The surface this nanobody covers is mostly helical, with a run of acidic side chains, several arginines around it and a short loop to one side. It belongs to a Tetracyclin repressor SlmA-like C-terminal domain-containing protein. All structures and outcomes here come from comparing computed models, and none is measured.

Target: MTTAAAELETEVRRLRIRIISLTTAQLDEAAPPAASRRAAIREALTEFSQVGSEARPVPELADQNLADQVVVLLEHGLRSARTLPEPDRENRIDTLTEAAVRLRRTLA

Starting nanobody: QVQLVESGGGMVQPGGSLRLSCAASGFTFGVSRLSWVRRAPGKGPEWVSTIRGRGGTTSYAESVEGRFTISRDNAKNTLYLQMNSLKPEDTALYYCAKVVYLYPNTKKTYWGQGTQVTVSS

The predicted pose of the binder on its target:
Amino acid sequence: MTTAAAELETEVRRLRIRIISLTTAQLDEAAPPAASRRAAIREALTEFSQVGSEARPVPELADQNLADQVVVLLEHGLRSARTLPEPDRENRIDTLTEAAVRLRRTLA
Amino acid sequence: QVQLVESGGGMVQPGGSLRLSCAASGFTFGVSRLSWVRRAPGKGPEWVSTIRGRGGTTSYAESVEGRFTISRDNAKNTLYLQMNSLKPEDTALYYCAKVVYLYPNTKKTYWGQGTQVTVSS
């Protein structure tokens, strides 16, 4: 049996692996509707913060930090959701998972 | 943009059955959490049932558990609600809903136009 939290954790691992595998040239490639994979990742970081971190600004760091930023924001979002009663807890986790899957598909 | 279109409502006698459909577009259907909500005359919205995208875990309001079944067909981007053993108190406008969390205390809910279910003799 797979919980909502376990599903999000799986998507976090998948995203980390995908992002660390991308070269600078691959990050520069167009990823519609985003201008590039780099832009898609940065837009997703903003979305992860909006859902799980009270829309706190996300620092724009060098490319080597992108995978770590994804992991940090999604894991923080998961921890924050765990403080909520149901059904809000599961709803927020599933919202983060949907956003994570959307990014992964864009990066493919 | 998210679009949800409900259909399948109608008039039915107590004890009867109906199957509602919700055609969905504008989002990644197969991973999305989706719900049925109903509004009886003169009442606010009442949550009926929810299905998760992955694993398909379902949940139901106590008032419908055992009588209603939520399901989805990801190939057709369609959500269903099978309603059996209908009672007059099930009379309502039924909506397919998608809830998106935007900020700690802010939710945006996307609804279709609804489909009317009337249970009477």

Numbering is sequential along each chain, with no antibody scheme. At the start, binder R33, R52 and K98 form salt bridges across target E7, E90, D94 and E98, while binder Y101 lies against target D88, N91, R92 and T95.

Round 1 compares R33S/R54S/Y103S with the starting design, our first running best, and predicted binding is worse. Before the change, binder R33 pairs with target E90, binder R54 with target E11, and binder Y103 rests on target E54 and A55. The variant cannot be placed reliably. Short serines plausibly fail to reach these partners, but no single mutation can be blamed.

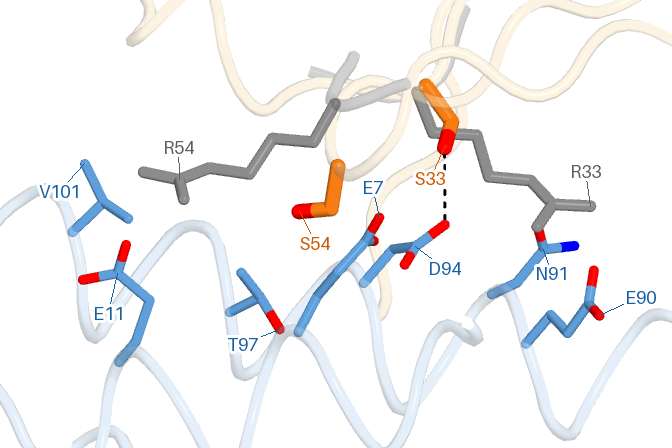
R54S and R33S near target E7, E11 and E90, with old side chains gray, new ones orange and target residues blue. Here and below, any dashes link polar atoms that lie close in one sampled model; the description keeps to bonds found in a majority of the models.

If the binder takes Y101F in round 2, the complex is expected to form about as readily. Without its hydroxyl, this CDR3 ring still meets target D88, N91 and R92, though it loses T95. The hydroxyl looks dispensable, but the mutation is not kept.

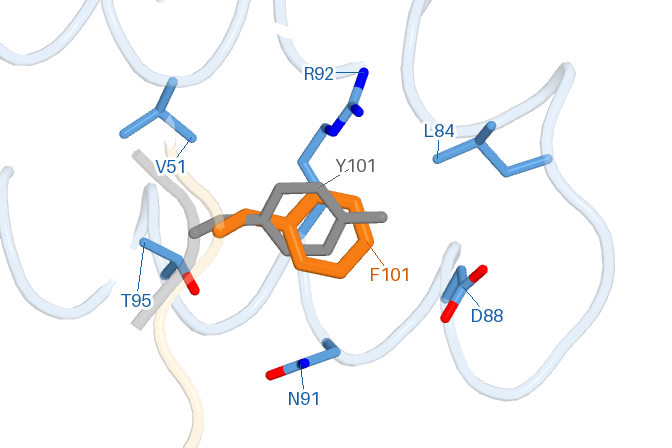
Y101F beside target D88, N91, R92 and T95.

Round 3's T28W/V31E/R33Y probably binds worse, according to the model, and has no dependable pose. These CDR1 mutations enlarge a marginal contact, put an acid where binder V31 touches target E98 and V101, and remove the charge that pairs with target E90. Repulsion and a lost salt bridge are both plausible causes.

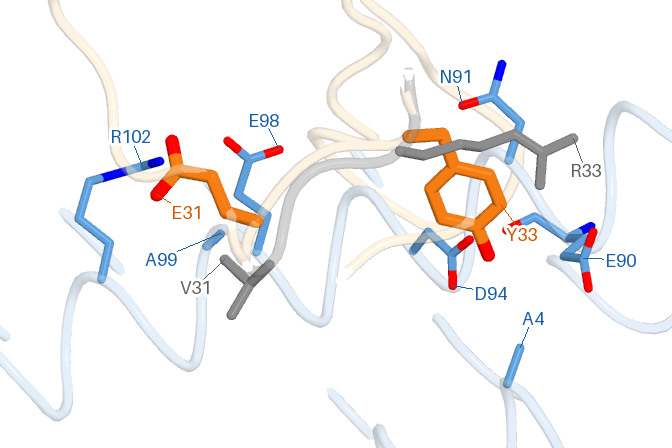
R33Y and V31E laid onto the earlier pose, near target E90, D94 and E98.

Round 4 is S32R, and the predicted outcome is a loss of affinity. In CDR1, binder S32 hydrogen-bonds to target E98. Arginine sounds like a natural partner for glutamate, yet the model settles on no clear complex. My guess is that a site within a serine's reach lacks room for so long a side chain.

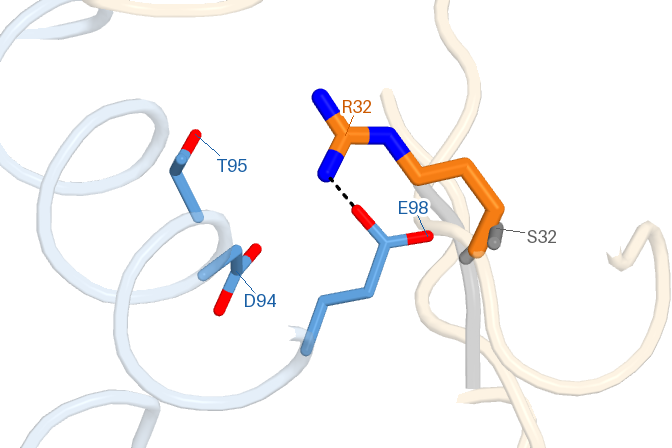
S32R with target D94, T95 and E98.

In round 5, V99N is set against the running best, and its modelled binding is worse. Binder V99 only grazes target N91 and T95, and the variant's placement is uncertain, so contacts do not explain the loss.

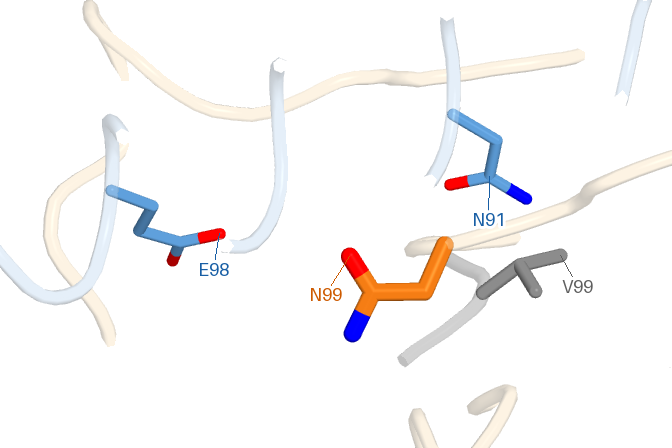
V99N laid onto the earlier pose, near target N91 and E98.

With S32K/R33Y/R54H in round 6, the complex is predicted to form less readily. The original side chains bond to target E98, E90 and E11, respectively, and no convincing pose emerges for their replacements. Disturbing three polar contacts together may be too much. The starting design remains the running best.

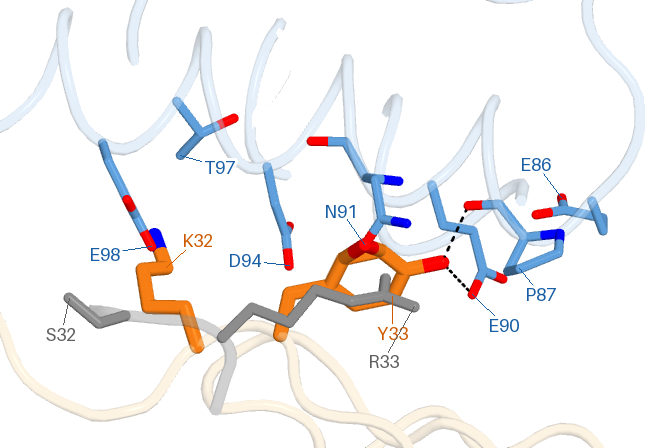
R33Y and S32K near target E90, N91, D94 and E98.

The Y103T variant of round 7 is expected to bind about equally. In CDR3, threonine gives up the ring's packing on target E54 and A55 and just brushes Q50 and V51. Binder P104 settles onto target V51 and G52, while binder R52 loses its bridge to target E90. Gains and losses may cancel, and the tyrosine stays.

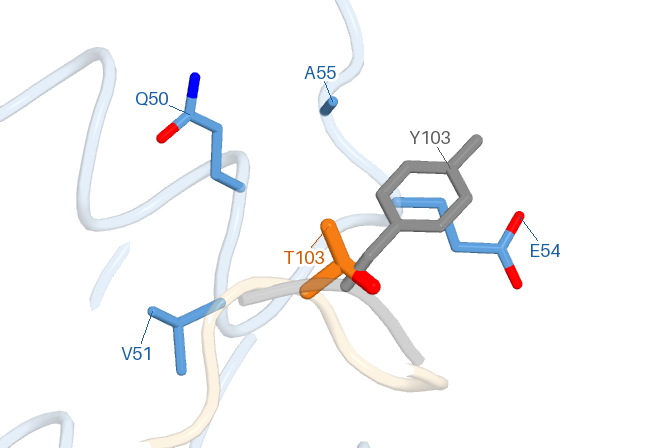
Y103T with target Q50, V51, E54 and A55.

For round 8, P104G, the prediction is no change in affinity. This CDR3 proline has no steady contact in the running best, and glycine only skims target R92. Binder Y101 gains a hydrogen bond to target N91, but binder K107 loses its bridge to target D88. The apparently even trade is not carried forward.

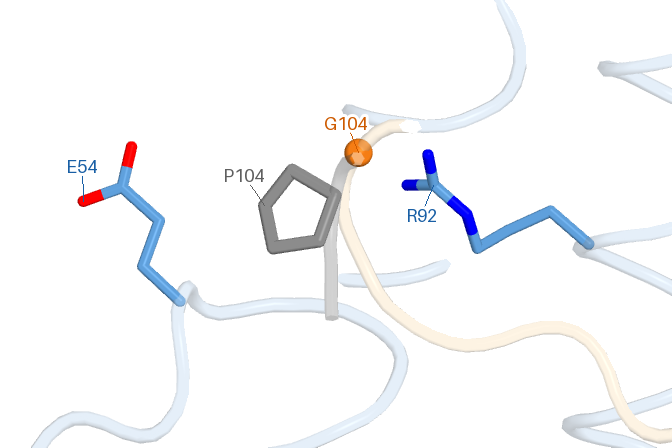
P104G near target E54 and R92.

Round 9 weighs V99G/Y101W/P104A against the running best, and computed binding is equivalent. The tryptophan covers target D88, N91 and R92, and the alanine's backbone hydrogen-bonds to D88. The pose shifts, bringing binder W47 onto target E86 and P87 while binder V31 and S32 lose their hold on target E98. One patch seems to be exchanged for another, and none of these mutations is kept.

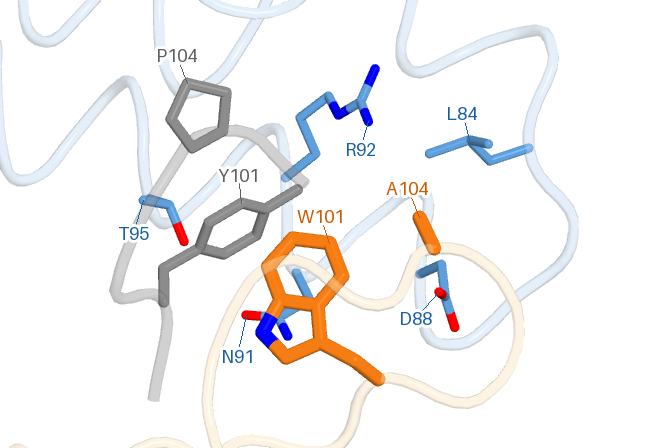
Y101W and P104A near target D88, N91 and R92, with the old binder laid onto the new pose.

Give the binder G30D in round 10, and the complex is predicted to form far more readily. The CDR1 glycine has no steady partner, whereas aspartate forms a salt bridge with target R105. The likely benefit is a new charge pair at the basic edge of the site, at no cost in existing side chains. G30D becomes the running best.

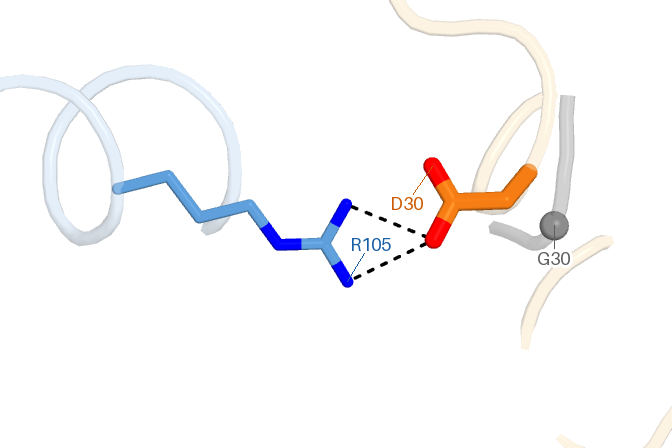
G30D and target R105.

Round 11 retries Y103T on top of G30D, and the model suggests it binds worse. In this background, binder Y103 packs against target G52, E54 and R92, hydrogen-bonds to target S80 and shares a backbone hydrogen bond with target Q50. Threonine retains only a faint touch on Q50. The tyrosine apparently has more to lose than in round 7, which shows why a neutral mutation needs rechecking when the background changes.

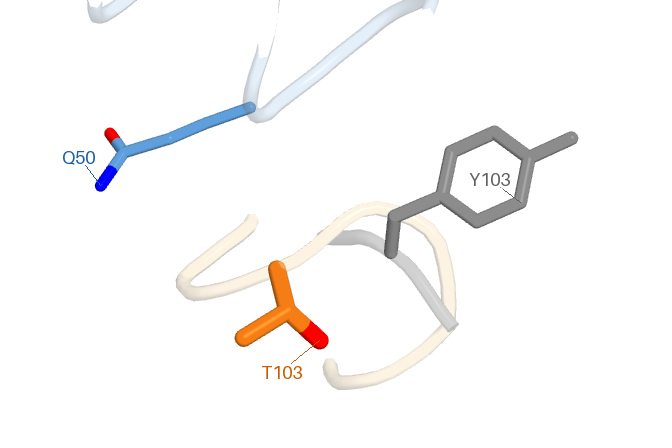
Y103T near target Q50, with the old binder laid onto the new pose.

Round 12 brings R33K, with a predicted loss of affinity. Binder R33 now bridges target E90 and D94 and leans on N91. Lysine keeps both bridges and hydrogen-bonds to N91, so the contacts offer no obvious explanation. Perhaps arginine's broad, flat guanidinium spans two carboxylates better than a single ammonium group does.

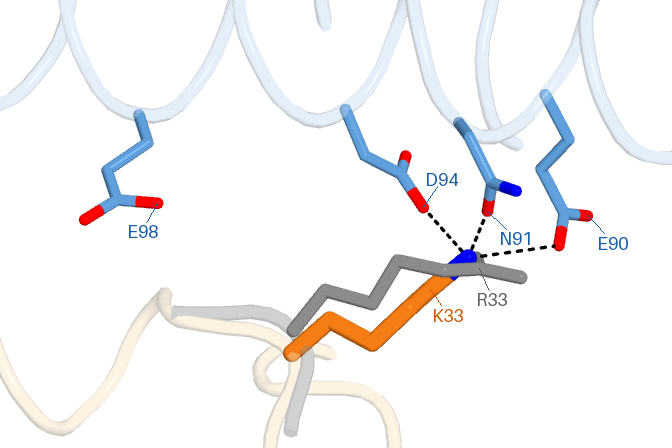
R33K among target E90, N91 and D94.

R52K faces the running best in round 13, and its computed binding is worse. In CDR2, binder R52 bridges target E7 and D94 while lying against A4 and E90. Lysine pairs only with target E90, and binder R33 loses its own bridge to that residue. Charge alone seems insufficient to hold this network together, so both arginines stay.

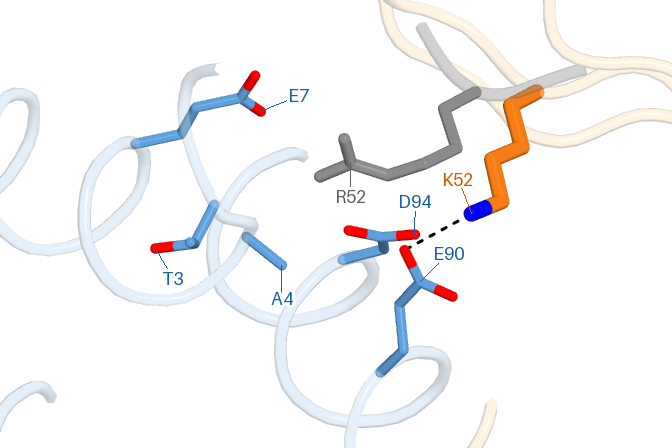
R52K with target A4, E7, E90 and D94.

If the binder takes R54L/G55F/Y101F in round 14, the complex is expected to form far more readily. In CDR2, binder R54 pairs with target E11 but also sits near the positive charges of target R14 and R104. Leucine gives up both the bridge and the likely repulsion, making only light contact, and binder F55 hardly reaches target E7.

In CDR3, binder F101 adds packing on target N91 and a backbone hydrogen bond to target T95. Binder L102 takes over from Y103 in bonding to target Q50, and binder P104 gains contact with target V51. Charge relief and a reseated loop could both contribute, but no mutation is isolated here, and Y101F alone is neutral in the starting background. All three join the running best.

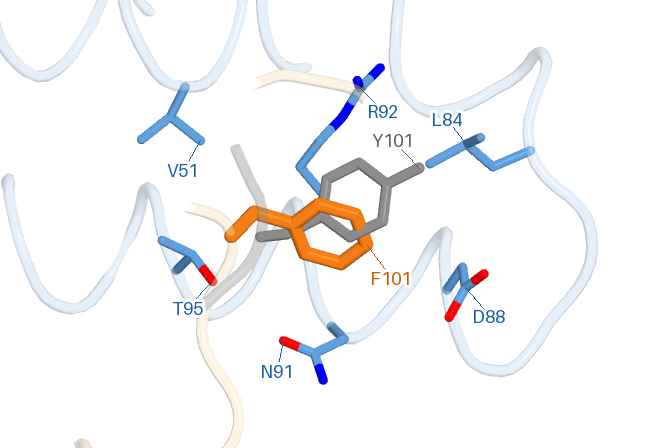
Y101F against target D88, N91, R92 and T95.

Round 15's T28I/Y103R/P104A is modelled to bind about equally. Isoleucine adds packing on target V101 and R102, arginine loosens the ring's former contact with target Q50 and A55, and alanine's backbone bonds to target Q50 as binder L102 lets go. These effects may offset one another, and the set is not kept.

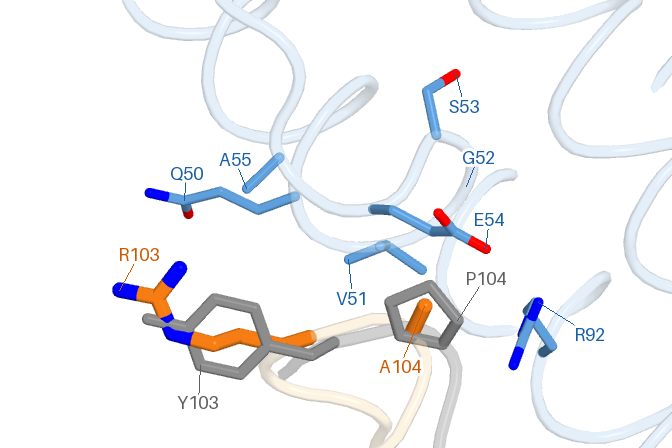
P104A and Y103R near target Q50, E54, A55 and R92.

Round 16 is T28K, and the prediction is a large loss of affinity. Binder T28 lightly touches target E98, V101, R102 and R105. Lysine lies against R102, plausibly an unwelcome charge on this basic edge, given that the previous variant tolerates isoleucine. Farther away, binder F101 and L102 lose their backbone bonds to target T95 and Q50. The threonine stays.

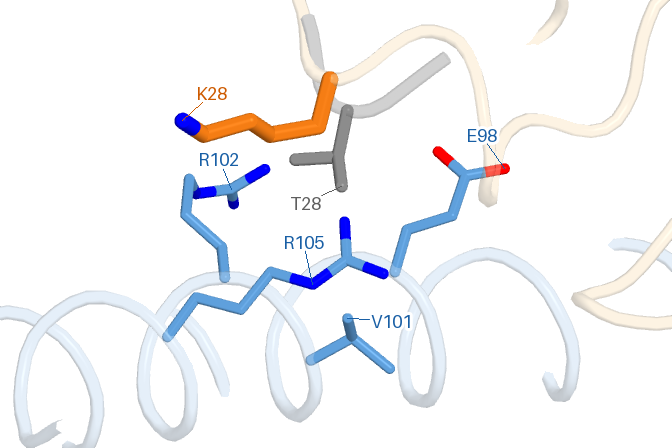
T28K near target V101, R102 and R105.

The best design overall comes from round 14 and carries G30D/R54L/G55F/Y101F. It has a confidently modelled interface and is predicted to bind far better than the start.

Final nanobody: QVQLVESGGGMVQPGGSLRLSCAASGFTFDVSRLSWVRRAPGKGPEWVSTIRGLFGTTSYAESVEGRFTISRDNAKNTLYLQMNSLKPEDTALYYCAKVVFLYPNTKKTYWGQGTQVTVSS

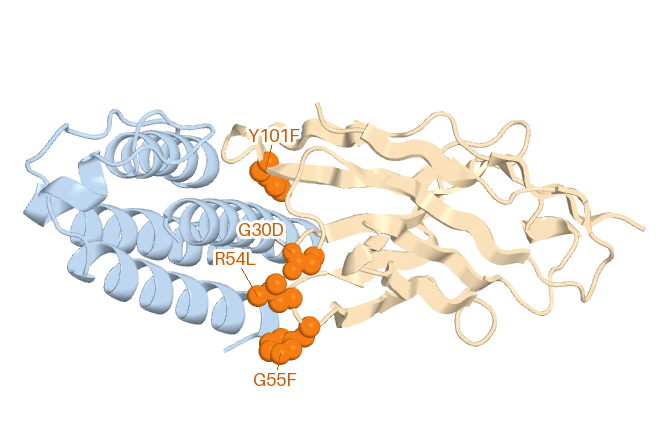
The whole final complex, with the target pale blue, the binder pale orange and side chains that differ from the start as orange spheres.

For this target, the predictions favor matching charge patch by patch. The acidic stretch of target E7, E90 and D94 suits arginines at binder 33 and 52, and lysine is a poorer substitute at either. Binder K98 and K107 pair with target E98 and D88, though neither is varied. On the basic edge, aspartate at binder 30 facing target R105 gives the clearest single gain. Leucine at binder 54 is supported only together with F55 and F101.

The models also favor an aromatic ring at binder 101 over target D88, N91 and R92, with the CDR3 backbone near target Q50. They support keeping the binder's small S32, its V99 and, once D30 is present, tyrosine over threonine at 103. The things to avoid are a long basic side chain at binder 32, lysine at binder 28 beside target R102, and stripping the arginines that serve the acidic stretch.